Engineer: The site on this HPt domain-containing protein from Tepidimonas mixes greasy leucine and isoleucine side chains with acidic and polar ones. A helical minibinder has to cover the first kind without stranding the second away from water.

The target sequence is: MTSPLINSANLDELLSLLGEEFRDIARLFVDQLQGELAGLRAARAAQDWTGLYRRAHALKGSSGNMGATALSESAARLERAAREGDLEGVEREMAAIEHLAPQTVQALQAGRYV

The starting binder is: PTPEARFALRQFNALYKIIKRSIENGNHPGEELLTEALLKYYRERRSAANGPDAALMDATVEAIMADLKRTKREVAAQ

Predicted starting complex, target first:
């Protein structure tokens, strides 16, 4: 079972309650996402497992704030795999994140949340 | 509470949940903006509220800020 790219009902409610402050947070998330992916790649390449799970932890939180459920759940699995030394899990979830990230940005843009 | 106060409380709680998650997960990019938004909404809504509604808002925001402060301490101790 796969999670949705974004939780539109939650995002619509947050916009209703918070207005432009929420859009500012969503824009910041999108603006920083490529840097976050680059950081994950660099930590993996250096076999920096502490750096990898710390960055995965941050991505889980920022994605969760955006209702980006699929990306947040993949980041949570990456964090767990890195902490547990599960290299197969690390490779799987990093590939998933690379696939999900642009789709998530496109979904946020299409919904006009950014 | 009046409809206006109920809406304000929903705003406070929505911001609280996002701020708390940001603190717990080490995600700093939204925390400052959302904390400032919470305090701005609180001041604006409180200034327009009747006595009972203002008291409810004060209690709610006080509890939120205390919990966020405790959450920051807990994360920093890890």
């Amino acid at each position: 079972m796969t999670s949705p790219l974004i939780n539109s009902a939650n995002l619509d409610e947050l916009l209703s309650l918070l207005g432009e402050e929420f859009r500012d947070i969503a824009r910041l998330f999108v603006d920083q996402l490529q840097g976050e992916l680059a950081g994950l790649r660099a930590a993996r390449a250096a076999q920096d497992w502490t750096g990898l799970y710390r960055r995965a932890h941050a991505l889980k939180g920022s994605s969760g704030n955006m209702g980006a459920t699929a990306l947040s759940e993949s980041a949570a699995r990456l964090e767990r795999a890195a902490r547990e030394g599960d290299l197969e899990g690390v490779e799987r979830e990093m590939a998933a994140i690379e696939h999900l990230a642009p789709q998530t940005v496109q979904a946020l843009q299409a919904g006009r949340y950014v | 509470p009046t409809p206006e106060a109920r809406f304000a409380l929903r705003q406070f709680n929505a911001l609280y949940k996002i701020i708390k998650r940001s603190i717990e997960n080490g995600n700093h990019p939204g925390e400052e903006l959302l904390t400032e938004a919470l305090l701005k909404y609180y001041r604006e809504r409180r200034s327009a509220a009747n006595g009972p509604d203002a008291a409810l808002m004060d209690a709610t925001v006080e509890a939120i800020m205390a919990d966020l402060k405790r959450t920051k301490r807990e994360v920093a101790a890890q």

Analyst: Every structure and outcome here is computed, and nothing is measured. Each mutant is built on the running best, and its replacements carry forward only if it ranks higher.

Engineer: Binder P29 grazes target L28 and Q32, and binder L34 rests on target I25. Tell me whether P29→K with L34→G leaves predicted binding better or worse.

Analyst: Far worse, with no reliable pose. Glycine probably loosens the binder's second helix, but the lysine could also contribute.

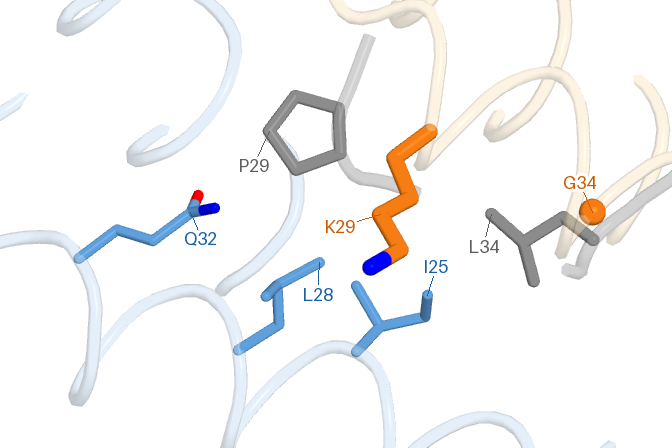
P29→K and L34→G overlaid on the earlier pose near target I25, L28 and Q32, with old side chains gray, new ones orange and target residues blue. These views use one predicted model apiece and draw its polar contacts as dashes; the text counts only contacts that most of the models share.

Engineer: Binder Q11, in the first helix, hydrogen-bonds to the backbone of target L17. Does Q11→R sacrifice predicted binding strength?

Analyst: Yes, a great deal, and the binder's placement becomes uncertain. Arginine may be too long to reproduce that bond.

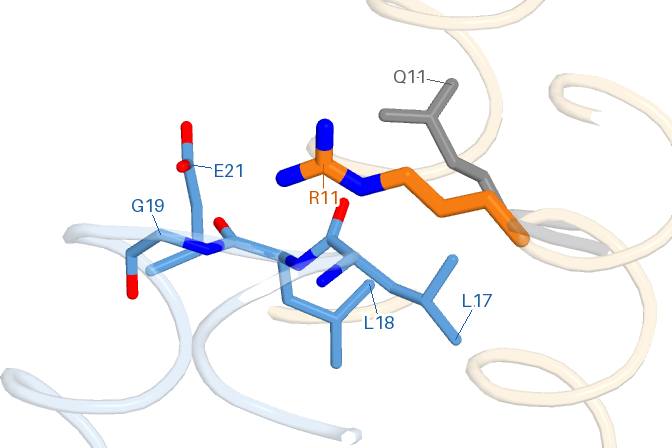
Q11→R overlaid on the earlier pose near target L17 and L18.

Engineer: Binder L15 lies against target L18. Binder Y41 contacts target L18 and E21 and hydrogen-bonds to that leucine's backbone. With L15→M and Y41→E, does the modelled hold change?

Analyst: Yes, it weakens, and no clear pose emerges. The new glutamate may repel target E21, though the methionine's effect cannot be separated out.

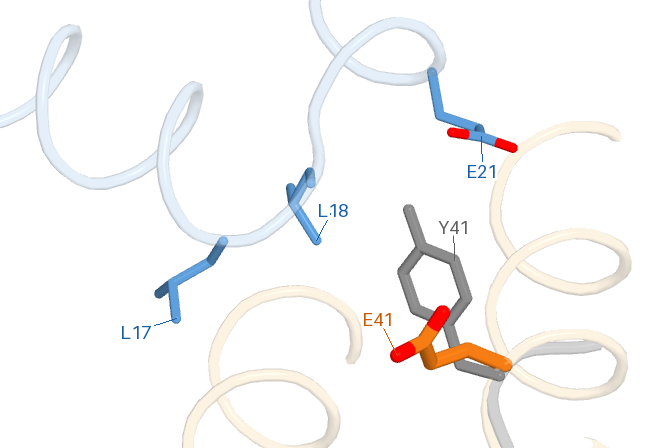
Y41→E overlaid on the earlier pose near target L18 and E21.

Engineer: Binder F7 covers target L17, and binder I18 meets target L14 and N65. Is F7→V with I18→T predicted to make the binder stickier?

Analyst: No, far less sticky, with no dependable structure for the complex. Both replacements shrink the first helix's nonpolar face, so either might be responsible.

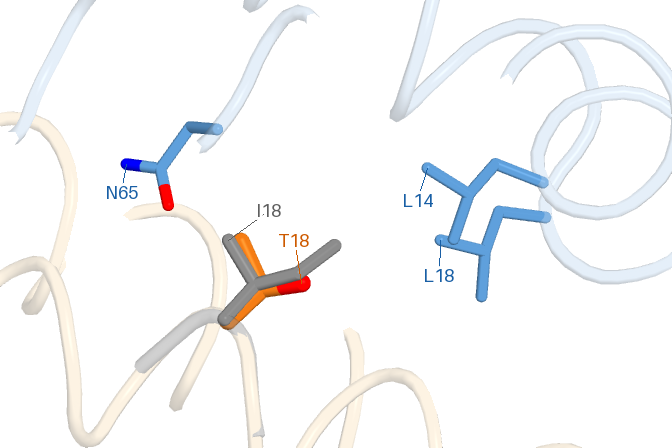
I18→T overlaid on the earlier pose near target L14, L18 and N65.

Engineer: Binder S22 hydrogen-bonds to target N65. Tell me whether S22→G is expected to bind better or worse than the running best.

Analyst: Worse, and the pose is unresolved. Glycine removes the bonding hydroxyl and may also fray the end of the first helix.

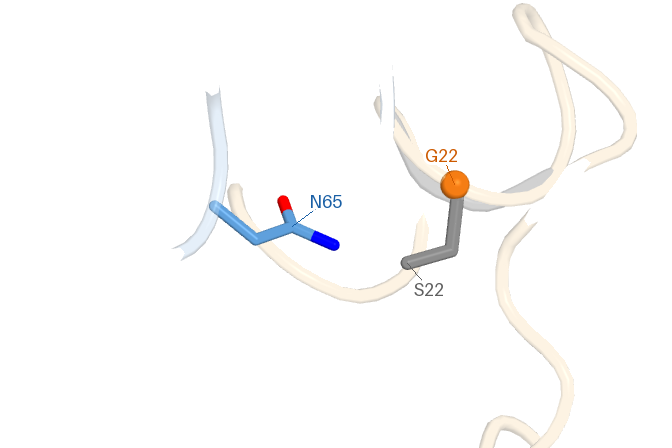
S22→G overlaid on the earlier pose near target N65.

Engineer: Take binder F7 alone, with its ring on target L17. Does F7→A sacrifice computed strength?

Analyst: Yes, severely, leaving no trustworthy pose. A methyl group probably covers too little of that leucine.

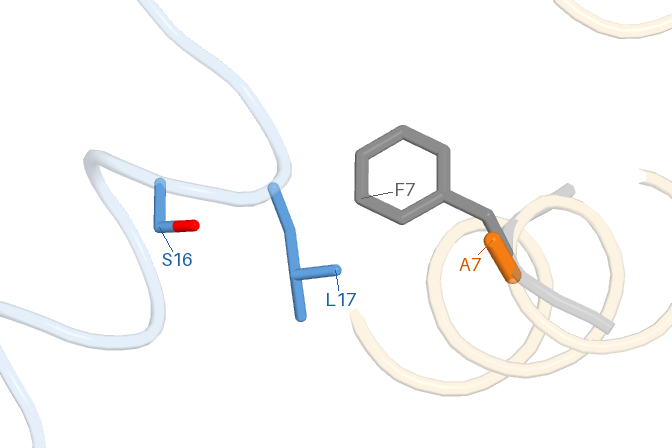
F7→A overlaid on the earlier pose near target S16 and L17.

Engineer: If we swap in F7→Y at that same contact with target L17, does the modelled binder hold on differently?

Analyst: Yes, it loses much of its predicted hold and has no settled placement. The ring remains, so the added hydroxyl may be crowded or costly to bury.

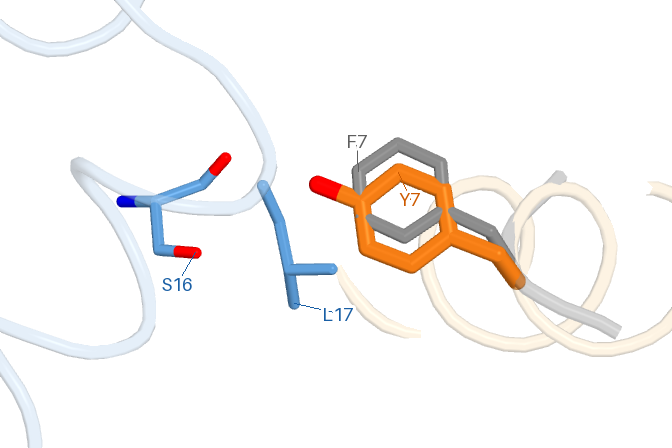
F7→Y overlaid on the earlier pose near target S16 and L17.

Engineer: Binder N25 sits against target H57 and G61, hydrogen-bonding to the histidine, and binder G30 scarcely reaches target L28. Does N25→S with G30→M make the modelled binder stickier?

Analyst: Yes, far stickier by prediction, and this mutant becomes the running best. Binder S25 only brushes target H57, A58, G61 and S62, while binder M30 settles onto target I25 and L28. Elsewhere, binder R10 gains a salt bridge to target E13, binder N27 a hydrogen bond to target Q32, and binder L33 contact with target D24. Methionine plausibly fills a nonpolar gap, but neither replacement is tested alone.

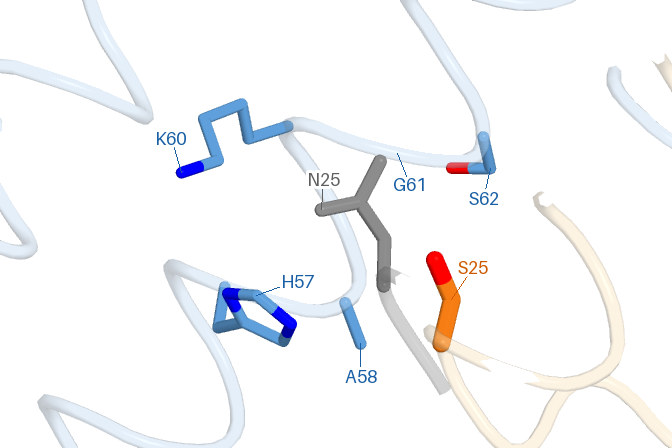
N25→S near target H57, A58, G61 and S62.

Engineer: Binder A14 lightly touches target L14 and L17, and binder L33 leans on target D24. Tell me whether A14→E with L33→V leaves predicted binding better or worse.

Analyst: Far worse, with no convincing pose. Glutamate may bury a charge beside the target's leucines, while valine is shorter and less suited to a helix. Either could matter.

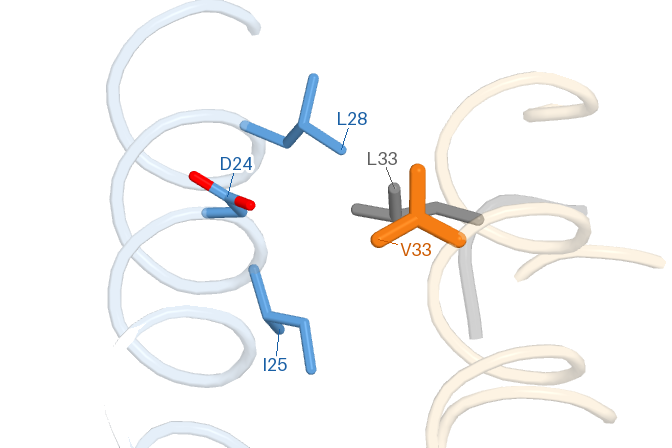
L33→V near target D24, I25 and L28.

Engineer: In the binder's second helix, L33 meets target D24 and A37 meets target E21. Does L33→R with A37→K sacrifice expected strength?

Analyst: No, it is about preserved, so the running best stands. Binder R33 lies on target L28. Binder K37 keeps contact with target E21 and forms salt bridges to it and to target D24. However, binder Q11 loses its packing against target L17, so gains and losses may cancel.

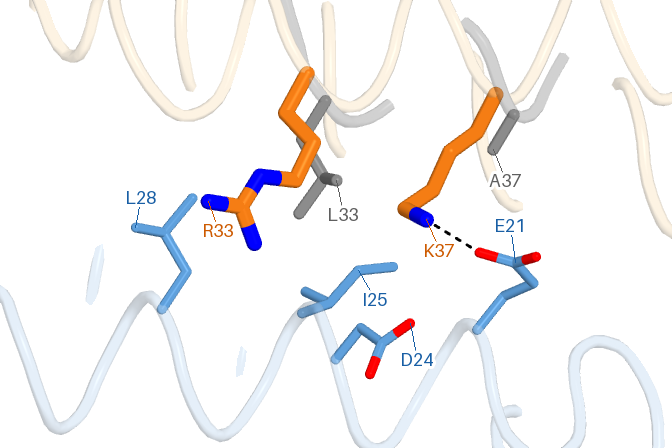
L33→R and A37→K near target E21, D24, I25 and L28.

Engineer: Binder Y41 still touches target L18 and E21 and bonds to the leucine's backbone. With Y41→L, does the computed hold change?

Analyst: Not really, and tyrosine stays. Binder L41 makes no lasting target contact, so the tyrosine's contacts look dispensable in this background. The earlier loss with Y41→E may instead reflect its charge or the accompanying L15→M.

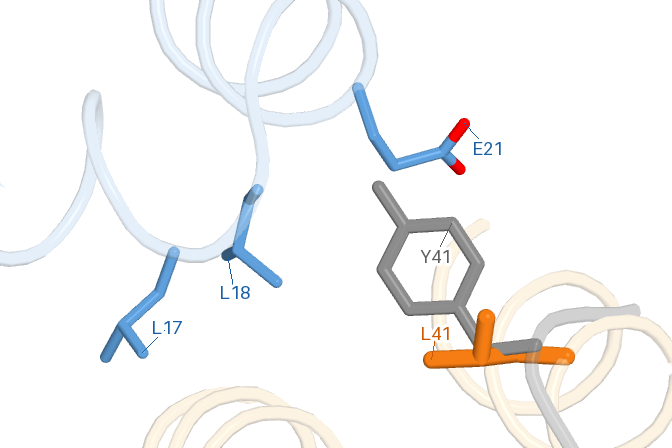
Y41→L near target L17, L18 and E21.

Engineer: Binder L15 rests on target L18, and binder K40 forms a salt bridge with target E21. Is L15→G with K40→Y expected to be stickier?

Analyst: No, much less sticky, and its contacts cannot be assigned. Lost nonpolar contact, a floppier helix and the missing charge pair are all possible causes.

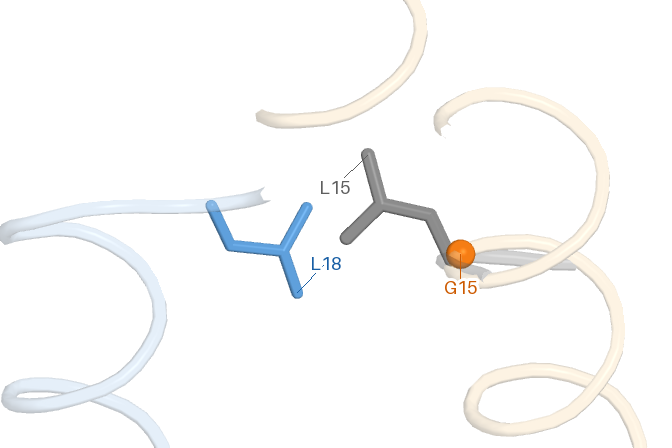
L15→G overlaid on the earlier pose near target L18.

Engineer: Binder A37 sets its methyl against target E21. Tell me whether A37→I is predicted to bind better or worse than the running best.

Analyst: Better, and it carries forward. Binder I37 reaches both E21 and I25 on the target. The extra nonpolar contact probably outweighs the salt bridge lost between binder R10 and target E13.

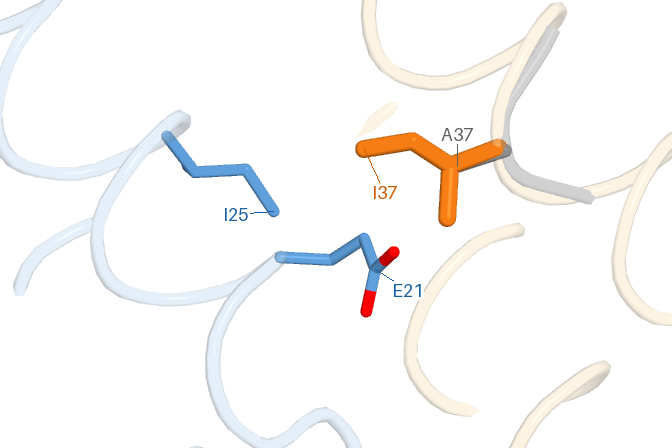
A37→I near target E21 and I25.

Engineer: Binder Q11 lies against target L17 and bonds to its backbone, while binder L34 touches target I25. Does Q11→I with L34→F sacrifice modelled strength?

Analyst: Yes, heavily, and no reliable arrangement appears. Isoleucine's side chain cannot make that hydrogen bond, which fits the suspected problem with Q11→R, although phenylalanine might also crowd the interface.

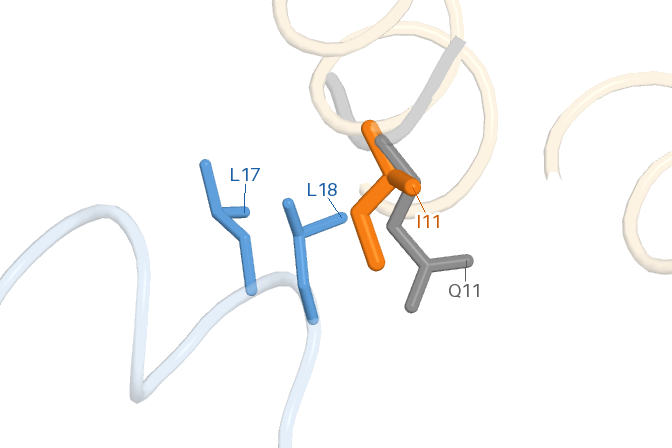
Q11→I overlaid on the earlier pose near target L17 and L18.

Engineer: If we swap in L34→A alone, where the binder's leucine meets target I25, does the predicted hold change?

Analyst: Yes, it improves, making this the running best. Binder A34 has no persistent target contact, and binder R10 regains its salt bridge to target E13. The local contacts do not explain the gain. Perhaps, with binder M30 and I37 now covering target I25, leucine is surplus bulk, and alanine supports the helix as glycine would not.

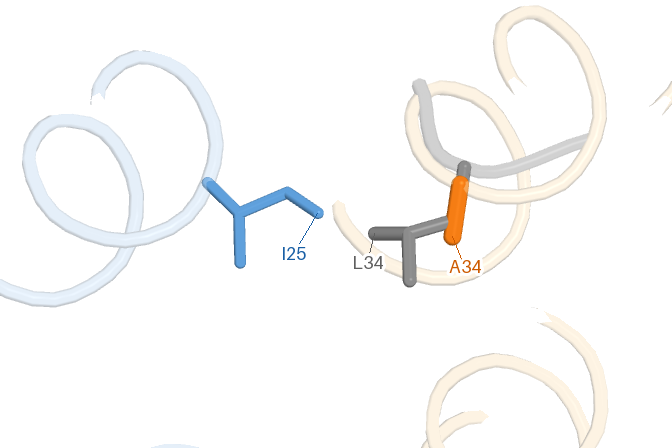
L34→A near target I25.

Engineer: Binder E36 makes no consistent target contact. Binder Y41 touches target L18 and E21 and now hydrogen-bonds to both. Does E36→K with Y41→F make the modelled binder stickier?

Analyst: No, it is predicted to be about equally sticky, so neither is kept. Binder K36 does not engage the target either, and binder F41 retains the packing without the hydrogen bonds, suggesting that the hydroxyl adds little.

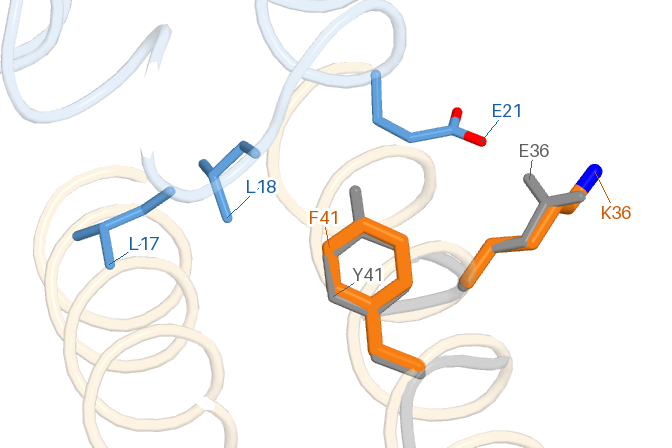
Y41→F and E36→K, shown with target L17, L18 and E21.

Engineer: Which design ranks highest overall?

Analyst: The one carrying N25→S, G30→M, L34→A and A37→I. It ranks far above the start, with a confidently predicted interface.

Its sequence is: PTPEARFALRQFNALYKIIKRSIESGNHPMEELATEILLKYYRERRSAANGPDAALMDATVEAIMADLKRTKREVAAQ

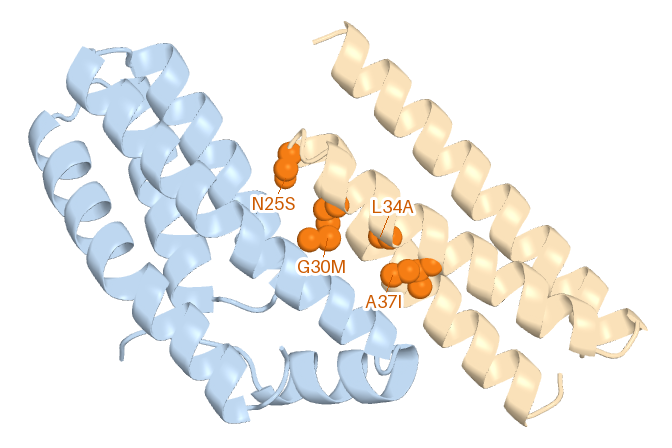
The whole final complex, with the target pale blue, the binder pale orange and side chains that differ from the start as orange spheres.

Engineer: What does this target want from a binder?

Analyst: On the binder's first helix, the predictions favor phenylalanine at 7 over target L17, glutamine at 11 bonding to that leucine's backbone, and serine at 22 bonding to target N65. Nonpolar L15 and I18 and a small A14 also look worth keeping in the binder, though that evidence comes from paired replacements.

On the second helix, they favor nonpolar cover for target I25 and L28: methionine at 30, introduced together with serine at 25, and isoleucine at 37, with a small alanine at 34 between them. Binder L33 adds to that cover and binder K40 pairs with target E21, but neither contribution is isolated. Binder position 41 tolerates leucine or phenylalanine.

The predictions argue against shrinking or hydroxylating binder F7, disturbing binder Q11, or putting glycine into the contact helices. More tentatively, they disfavor new acids beside the target's leucines or its E21. Extra salt bridges bring no net predicted gain in the mutant with binder R33 and K37, so they are no substitute for a close nonpolar fit.